The target is a DUF4286 family protein from Alphaproteobacteria, possibly a single domain of it: MAEYKLLVLSNPVDGQDEEFNHWYDTVHLPDVLAVDGVVGAERFRLLSGDRWRYLAIYSLECDDPASVEAELMARAGTERMQMSAAFNLSDFFMGSAQSLAPYRPA

The starting binder is a nanobody, numbered sequentially along its chain: EVQLVESGGGLVQPGGSLRLSCAASGGLSDLSAVGWFRQAPGKEREFVAAIQLRYGITAYADSVKGRFTISADNSKNTAYLQMNSLKPEDTAVYYCAKLDYGGDDDWGQGTLVTVSS

Predicted complex (target, then binder):
Amino acid sequence: MAEYKLLVLSNPVDGQDEEFNHWYDTVHLPDVLAVDGVVGAERFRLLSGDRWRYLAIYSLECDDPASVEAELMARAGTERMQMSAAFNLSDFFMGSAQSLAPYRPA
Amino acid sequence: EVQLVESGGGLVQPGGSLRLSCAASGGLSDLSAVGWFRQAPGKEREFVAAIQLRYGITAYADSVKGRFTISADNSKNTAYLQMNSLKPEDTAVYYCAKLDYGGDDDWGQGTLVTVSS
Repeated sequence: MAEYKLLVLSNPVDGQDEEFNHWYDTVHLPDVLAVDGVVGAERFRLLSGDRWRYLAIYSLECDDPASVEAELMARAGTERMQMSAAFNLSDFFMGSAQSLAPYRPA
Repeated sequence: EVQLVESGGGLVQPGGSLRLSCAASGGLSDLSAVGWFRQAPGKEREFVAAIQLRYGITAYADSVKGRFTISADNSKNTAYLQMNSLKPEDTAVYYCAKLDYGGDDDWGQGTLVTVSS
């Protein structure tokens, strides 16, 4: 198994940030964490740029991050991973990444 | 610019079914997502369902989960809303619209659904 990150950049439907964040934190994160290989999550509000308002970073431990992505996409919108009306389905980014090496000052 | 036209509304008894159509003039493949909304007399327009067209990801309002199904057929440039187990509270004018970042485009005429015994 190796470690990866899965990044999701997204927007709420205009005016629905509160509902979006409530659903994300109380319904969506648990559903994403229920997928095999997803071992952690942290959410961020972007402070700069104007394309995306929110970022979720998931920590993956798996053999193949593409398989985790495929399972996420297969569940999304089903009973196992119900999506919110406040999530703007017309515009989001999802992609996985491999660490090149953590850098820490000595 | 893609235009969307609703059809398929009508009168139906409680417990009945209807399928609404949302025909796209410029093709569904030019859109990222399509949604259905409804407005009952004296109420604000509310979200019903949406489908993301690349991945088929769907979302539903709580009031319709388990009863309504949104789908799309790119070969016919049409999105559908299958409405089952209809209730009087589903009575409304139903609109389809593209879901765009940055605001709504034009609302069409809608299609009236009346659920009455």

All structures and outcomes here are model-based predictions, untested by experiment.

The first candidate carries L99→P in the binder's CDR3, and there is reason to expect that it makes binding stronger. L99 forms a backbone hydrogen bond with target S90, whereas proline only grazes target V13 and N88. Binder S32 also loses its hydrogen bond to the S90 backbone. These losses do not explain the gain, which may come from proline stiffening the loop. L99→P enters the baseline.

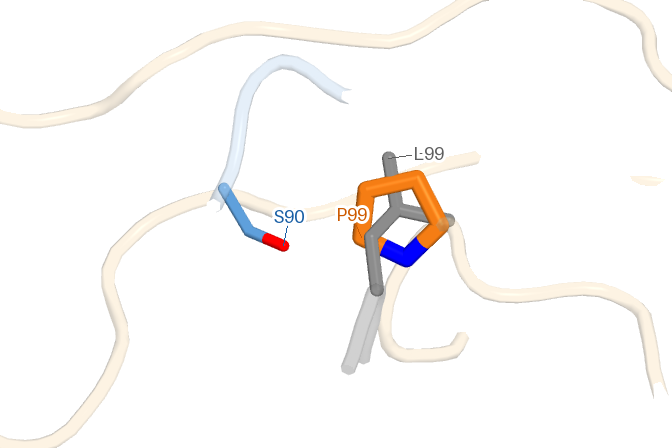
L99→P beside target S90, with the old side chain gray, the new one orange and the target's residues blue. These views use one predicted model apiece and draw its polar contacts as dashes; the text counts only contacts that most of the models share.

Introducing Y55→K in CDR2 and Y101→A in CDR3 sharply lowers predicted affinity. In the baseline, Y55 rests against target M73 and F92, and Y101 against target V13. The candidate has no reliable bound structure. A charged lysine is plausibly a poor partner for the two greasy side chains, though the removal of the Y101 ring may also count. Neither edit is kept.

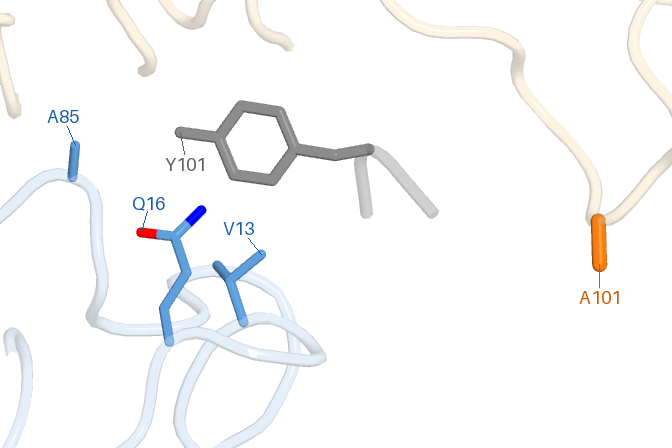
Y101→A with target V13, Q16 and A85, the variant laid onto the earlier design's pose.

In silico, the CDR2 edits I51→R and A59→F should greatly lower affinity. I51 lies at the fringe of target L89, while the methyl group of A59 meets target M83. No convincing complex emerges with the larger residues. Phenylalanine may overfill a space suited to alanine, or arginine may disturb a nonpolar position. The baseline stands.

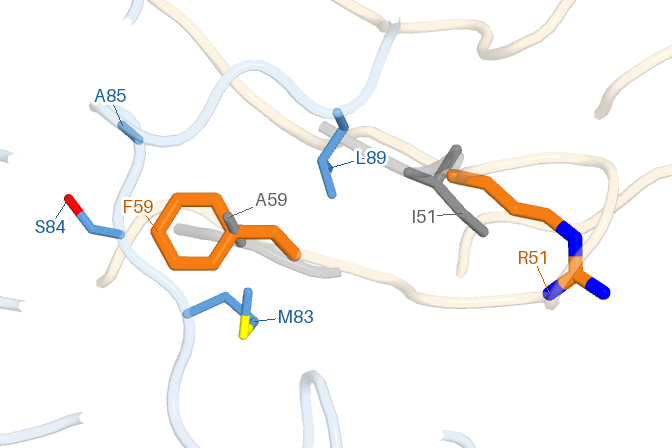
A59→F and I51→R with target M83, S84, A85 and L89.

Of the baseline and a candidate with Y55→W and I57→F in CDR2, the better predicted binder is the baseline. Tryptophan retains tyrosine's contacts with target M73 and F92. I57 lies against target A76 and L89, and phenylalanine extends that reach to M73, M83 and F92. Wider contact evidently need not mean a better fit, perhaps because a flat ring suits this surface less than a branched chain. Both edits are dropped.

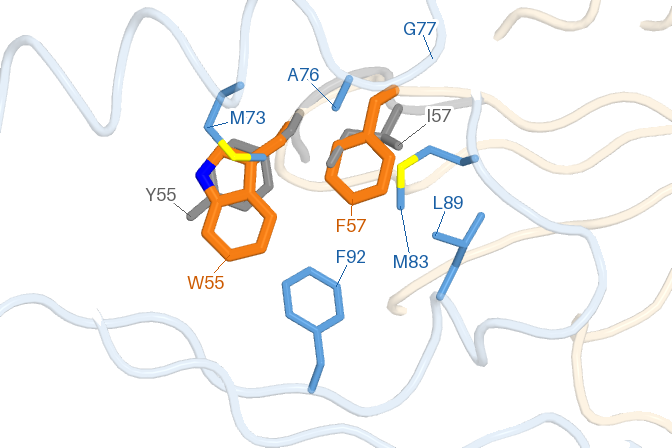
I57→F and Y55→W with target M73, A76, M83, L89 and F92.

For T58→P with A59→F, both in CDR2, the forecast is that binding deteriorates severely. T58 normally hydrogen-bonds to the backbone of target G77, next to A59's contact with target M83, but this candidate cannot be placed on the target with confidence. Proline lacks both threonine's hydroxyl and its backbone NH. A59→F has now appeared in two such outcomes, which makes it suspect without isolating it. The baseline is unchanged.

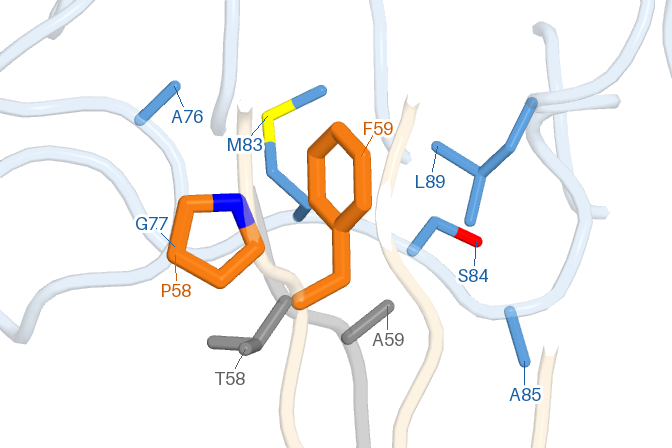
A59→F and T58→P with target G77, M83, A85 and L89.

There is reason to expect that S32→L in CDR1, together with Y55→Q, makes binding much weaker. S32 sits against target S90 and Y55 covers target M73 and F92; with the edits, the binding arrangement becomes uncertain. Leucine could crowd S90. Glutamine, like lysine earlier, puts a polar group where an aromatic ring met a hydrophobic patch, a plausible common cause. The pair is set aside.

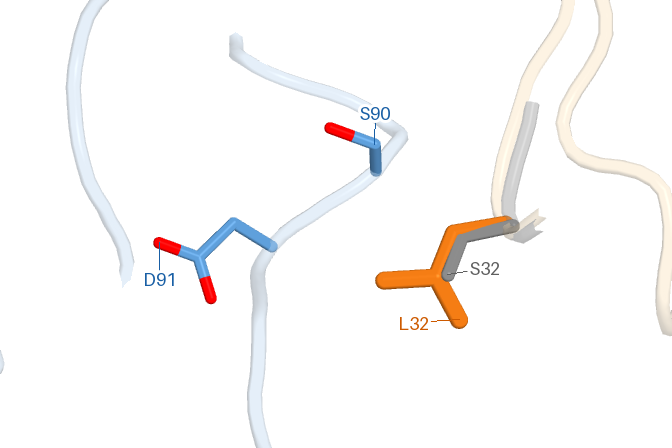
S32→L with target S90 and D91, the variant laid onto the earlier design's pose.

Introducing A50→G in CDR2 and Y101→L lowers the modelled affinity. Position 50 only brushes target L89 as either residue, and leucine fails to maintain Y101's contact with target V13. Binder S32 regains its hydrogen bond to the backbone of target S90, but that does not compensate. The cost may lie in the lost contact or in glycine's flexibility. Neither edit goes forward.

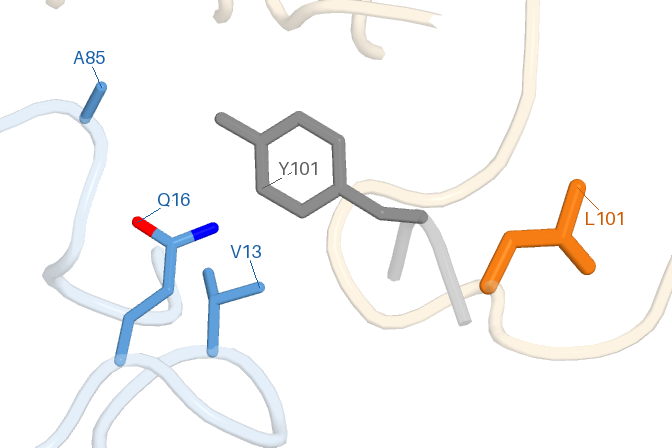
Y101→L with target V13, Q16 and A85.

In silico, I57→W with Y101→L should lower affinity drastically. The baseline has I57 against target A76 and L89 and Y101 against target V13, while the candidate finds no dependable placement. Since the previous candidate still docks with Y101→L, suspicion falls on tryptophan, whose double ring may be too large for position 57. The baseline stays.

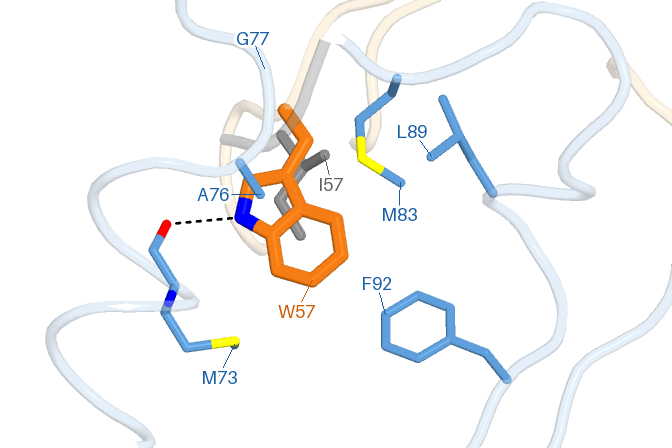
I57→W with target M73, A76, M83, L89 and F92.

Of the baseline and a candidate with D100→E in CDR3, neither is predicted to bind appreciably better. D100 lies near target D14, where the two negative charges can repel. Glutamate, longer by a methylene, hydrogen-bonds to target S90. The change looks favorable, but an exposed hydrogen bond competes with water and may yield little. The edit is not adopted here.

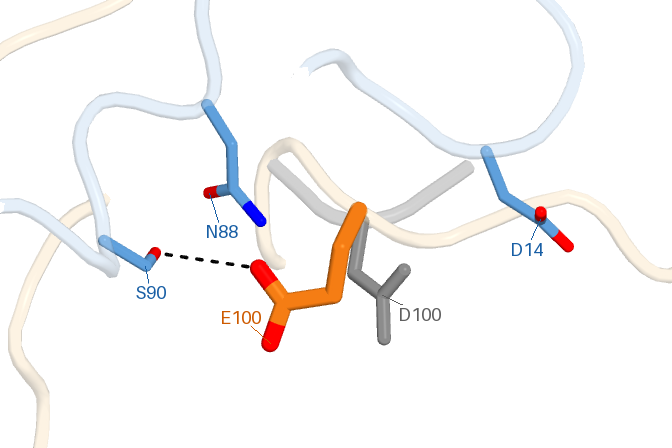
D100→E with target D14, N88 and S90.

For S32→D with Y55→W, the prediction is that binding holds steady. Aspartate touches target S90 as serine does, and tryptophan preserves the contact with target M73 and F92. Unless the edits offset each other, position 55 accepts another aromatic ring, which points toward I57→F as the liability in the earlier pairing with Y55→W. The baseline keeps S32 and Y55.

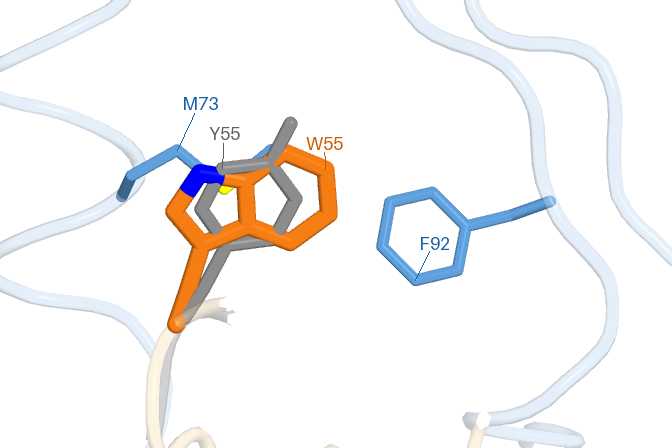
Y55→W with target M73 and F92.

There is reason to expect that G102→Y in CDR3 makes binding neither stronger nor weaker. Glycine has no lasting contact with the target, and tyrosine adds one with target V13. That contact may be too peripheral to matter, or may only repay the cost of replacing a flexible glycine. G102 remains.

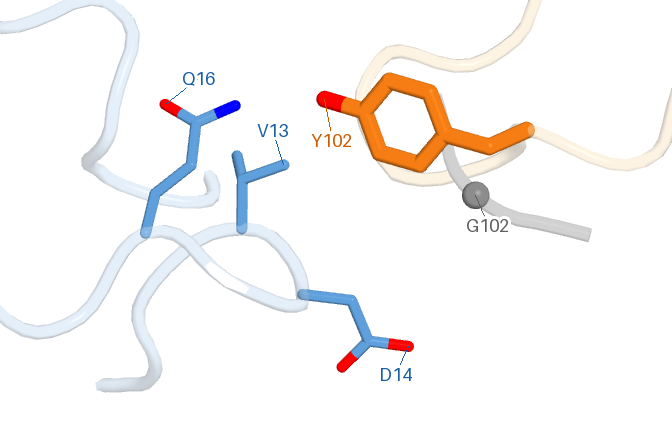
G102→Y with target V13, D14 and Q16.

Introducing S32→P in CDR1 and Q52→N in CDR2 raises predicted affinity. Proline retains serine's contact with target S90. Asparagine lies against target L89 and F92, as glutamine does, and adds a hydrogen bond to the L89 backbone. Binder I57 also comes into contact with target M73. The shorter amide may be better placed, and proline may steady CDR1, but their contributions cannot be separated. Both join the baseline.

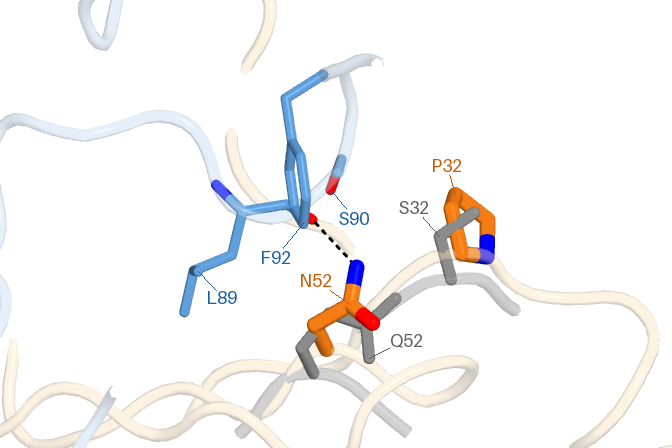
Q52→N and S32→P with target L89, S90 and F92.

In silico, I51→L with D100→E should leave affinity about the same. Leucine, like isoleucine, makes only glancing contact with target L89. D100 skims target V13, D14 and N88, and glutamate again forms a hydrogen bond with target S90, again without evident benefit. The baseline does not change.

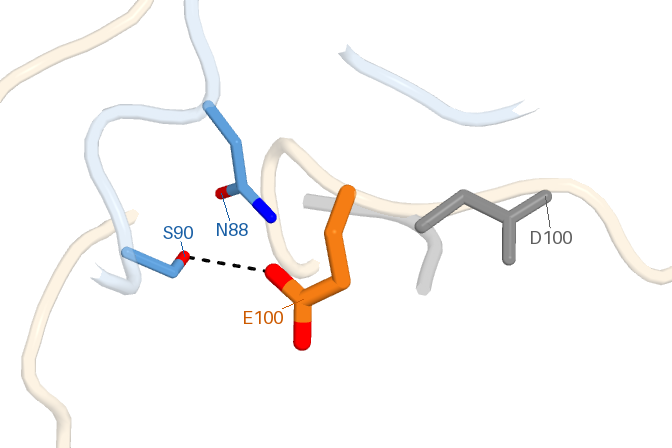
D100→E with target N88 and S90.

Of the baseline and a candidate with Y101→N and G103→E in CDR3, the better predicted binder is the candidate. Y101 no longer holds a stable target contact in this baseline, and neither does G103 or either replacement. Direct contacts therefore offer no explanation; polar residues may simply suit the loop's shape or its exposure to water. Both edits are carried forward.

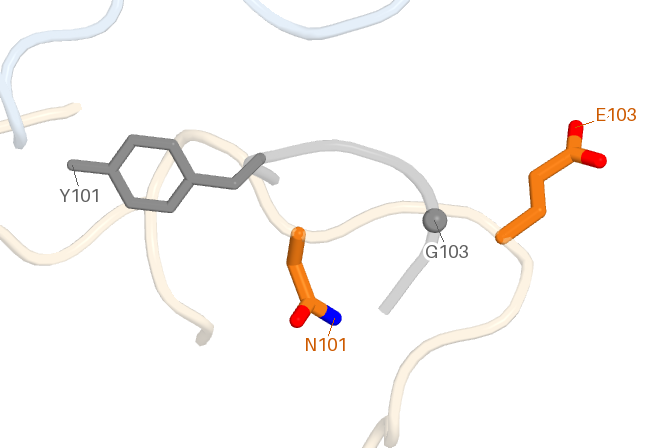
Y101→N and G103→E, the old binder laid onto the new pose, with no target residue near enough to be drawn.

For I51→L with D100→E on this new baseline, the prediction is that binding improves. Position 51 gives up its faint contact with target L89. D100, which now touches and hydrogen-bonds to target N88, gives way to a glutamate bonded to target S90. The same pair made little difference before the edits at 101 and 103, so its value appears to depend on the surrounding loop. Both edits enter the baseline.

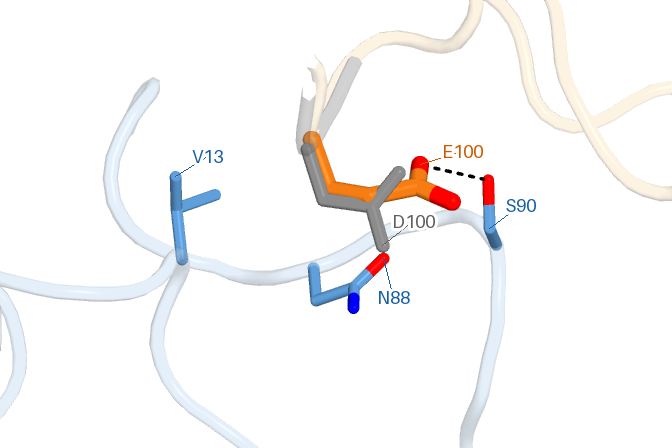
D100→E with target V13, N88 and S90.

There is reason to expect that T58→Y makes binding weaker. Threonine hydrogen-bonds to the backbone of target G77, whereas tyrosine leans against target G77 and T78 without that bond. As this edit stands alone, it suggests that a well-placed polar contact is worth more here than added surface. T58 is retained.

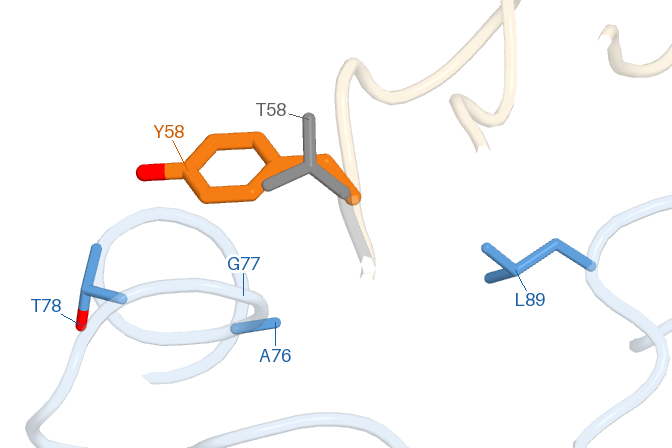
T58→Y with target A76, G77, T78 and L89.

Introducing V34→I in CDR1 and P99→I in CDR3 markedly lowers computed affinity. Position 34 has no persistent target contact in either form. P99 grazes target V13 and S90, while isoleucine presses against S90. Binder N101 gains hydrogen bonds to target N88 and D91, but binder E100 loses its bond to S90 and binder A33 its contact with target L89. Removing proline may rearrange CDR3 at the expense of the central contacts, although V34→I could contribute. Both edits are discarded.

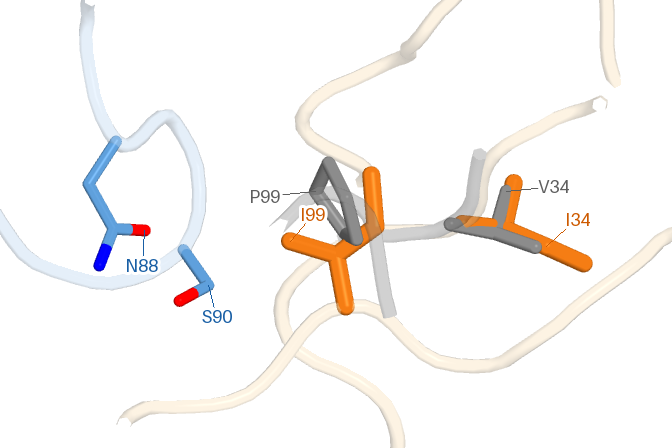
P99→I and V34→I with target N88 and S90.

The best design overall combines S32→P, I51→L, Q52→N, L99→P, D100→E, Y101→N and G103→E. It is predicted to bind far better than the starting nanobody, with a confidently modelled interface.

Its sequence is: EVQLVESGGGLVQPGGSLRLSCAASGGLSDLPAVGWFRQAPGKEREFVAALNLRYGITAYADSVKGRFTISADNSKNTAYLQMNSLKPEDTAVYYCAKPENGEDDDWGQGTLVTVSS

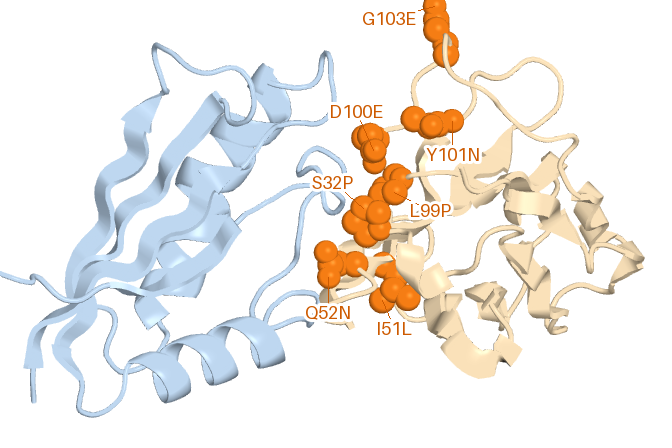
The whole final complex, with the target pale blue, the binder pale orange and the side chains that differ from the start as orange spheres.

Against this target, the predictions favor a close fit to a largely hydrophobic surface made of loop residues and the helical M73. CDR2 carries much of it, with an aromatic residue at 55 against target M73 and F92, a branched aliphatic residue at 57 against target M73, A76 and L89, and a small one at 59 against target M83. Binder P32 and A33 cover target S90, A33 also meets target L89, and framework F47 rests on target A85.

Polar side chains are favored where they can form specific hydrogen bonds: binder N52 to the backbone of target L89, T58 to the backbone of target G77, K65 to target Q82 and, in a suitable loop, E100 to target S90. In CDR3, the predictions prefer proline at 99 and accept polar residues at 101 and 103. They disfavor tyrosine at 58 and, on the evidence of paired edits, lysine or glutamine at 55, aromatic bulk at 57 or 59, and giving up P99. Extra contacts alone are no reason to expect tighter binding.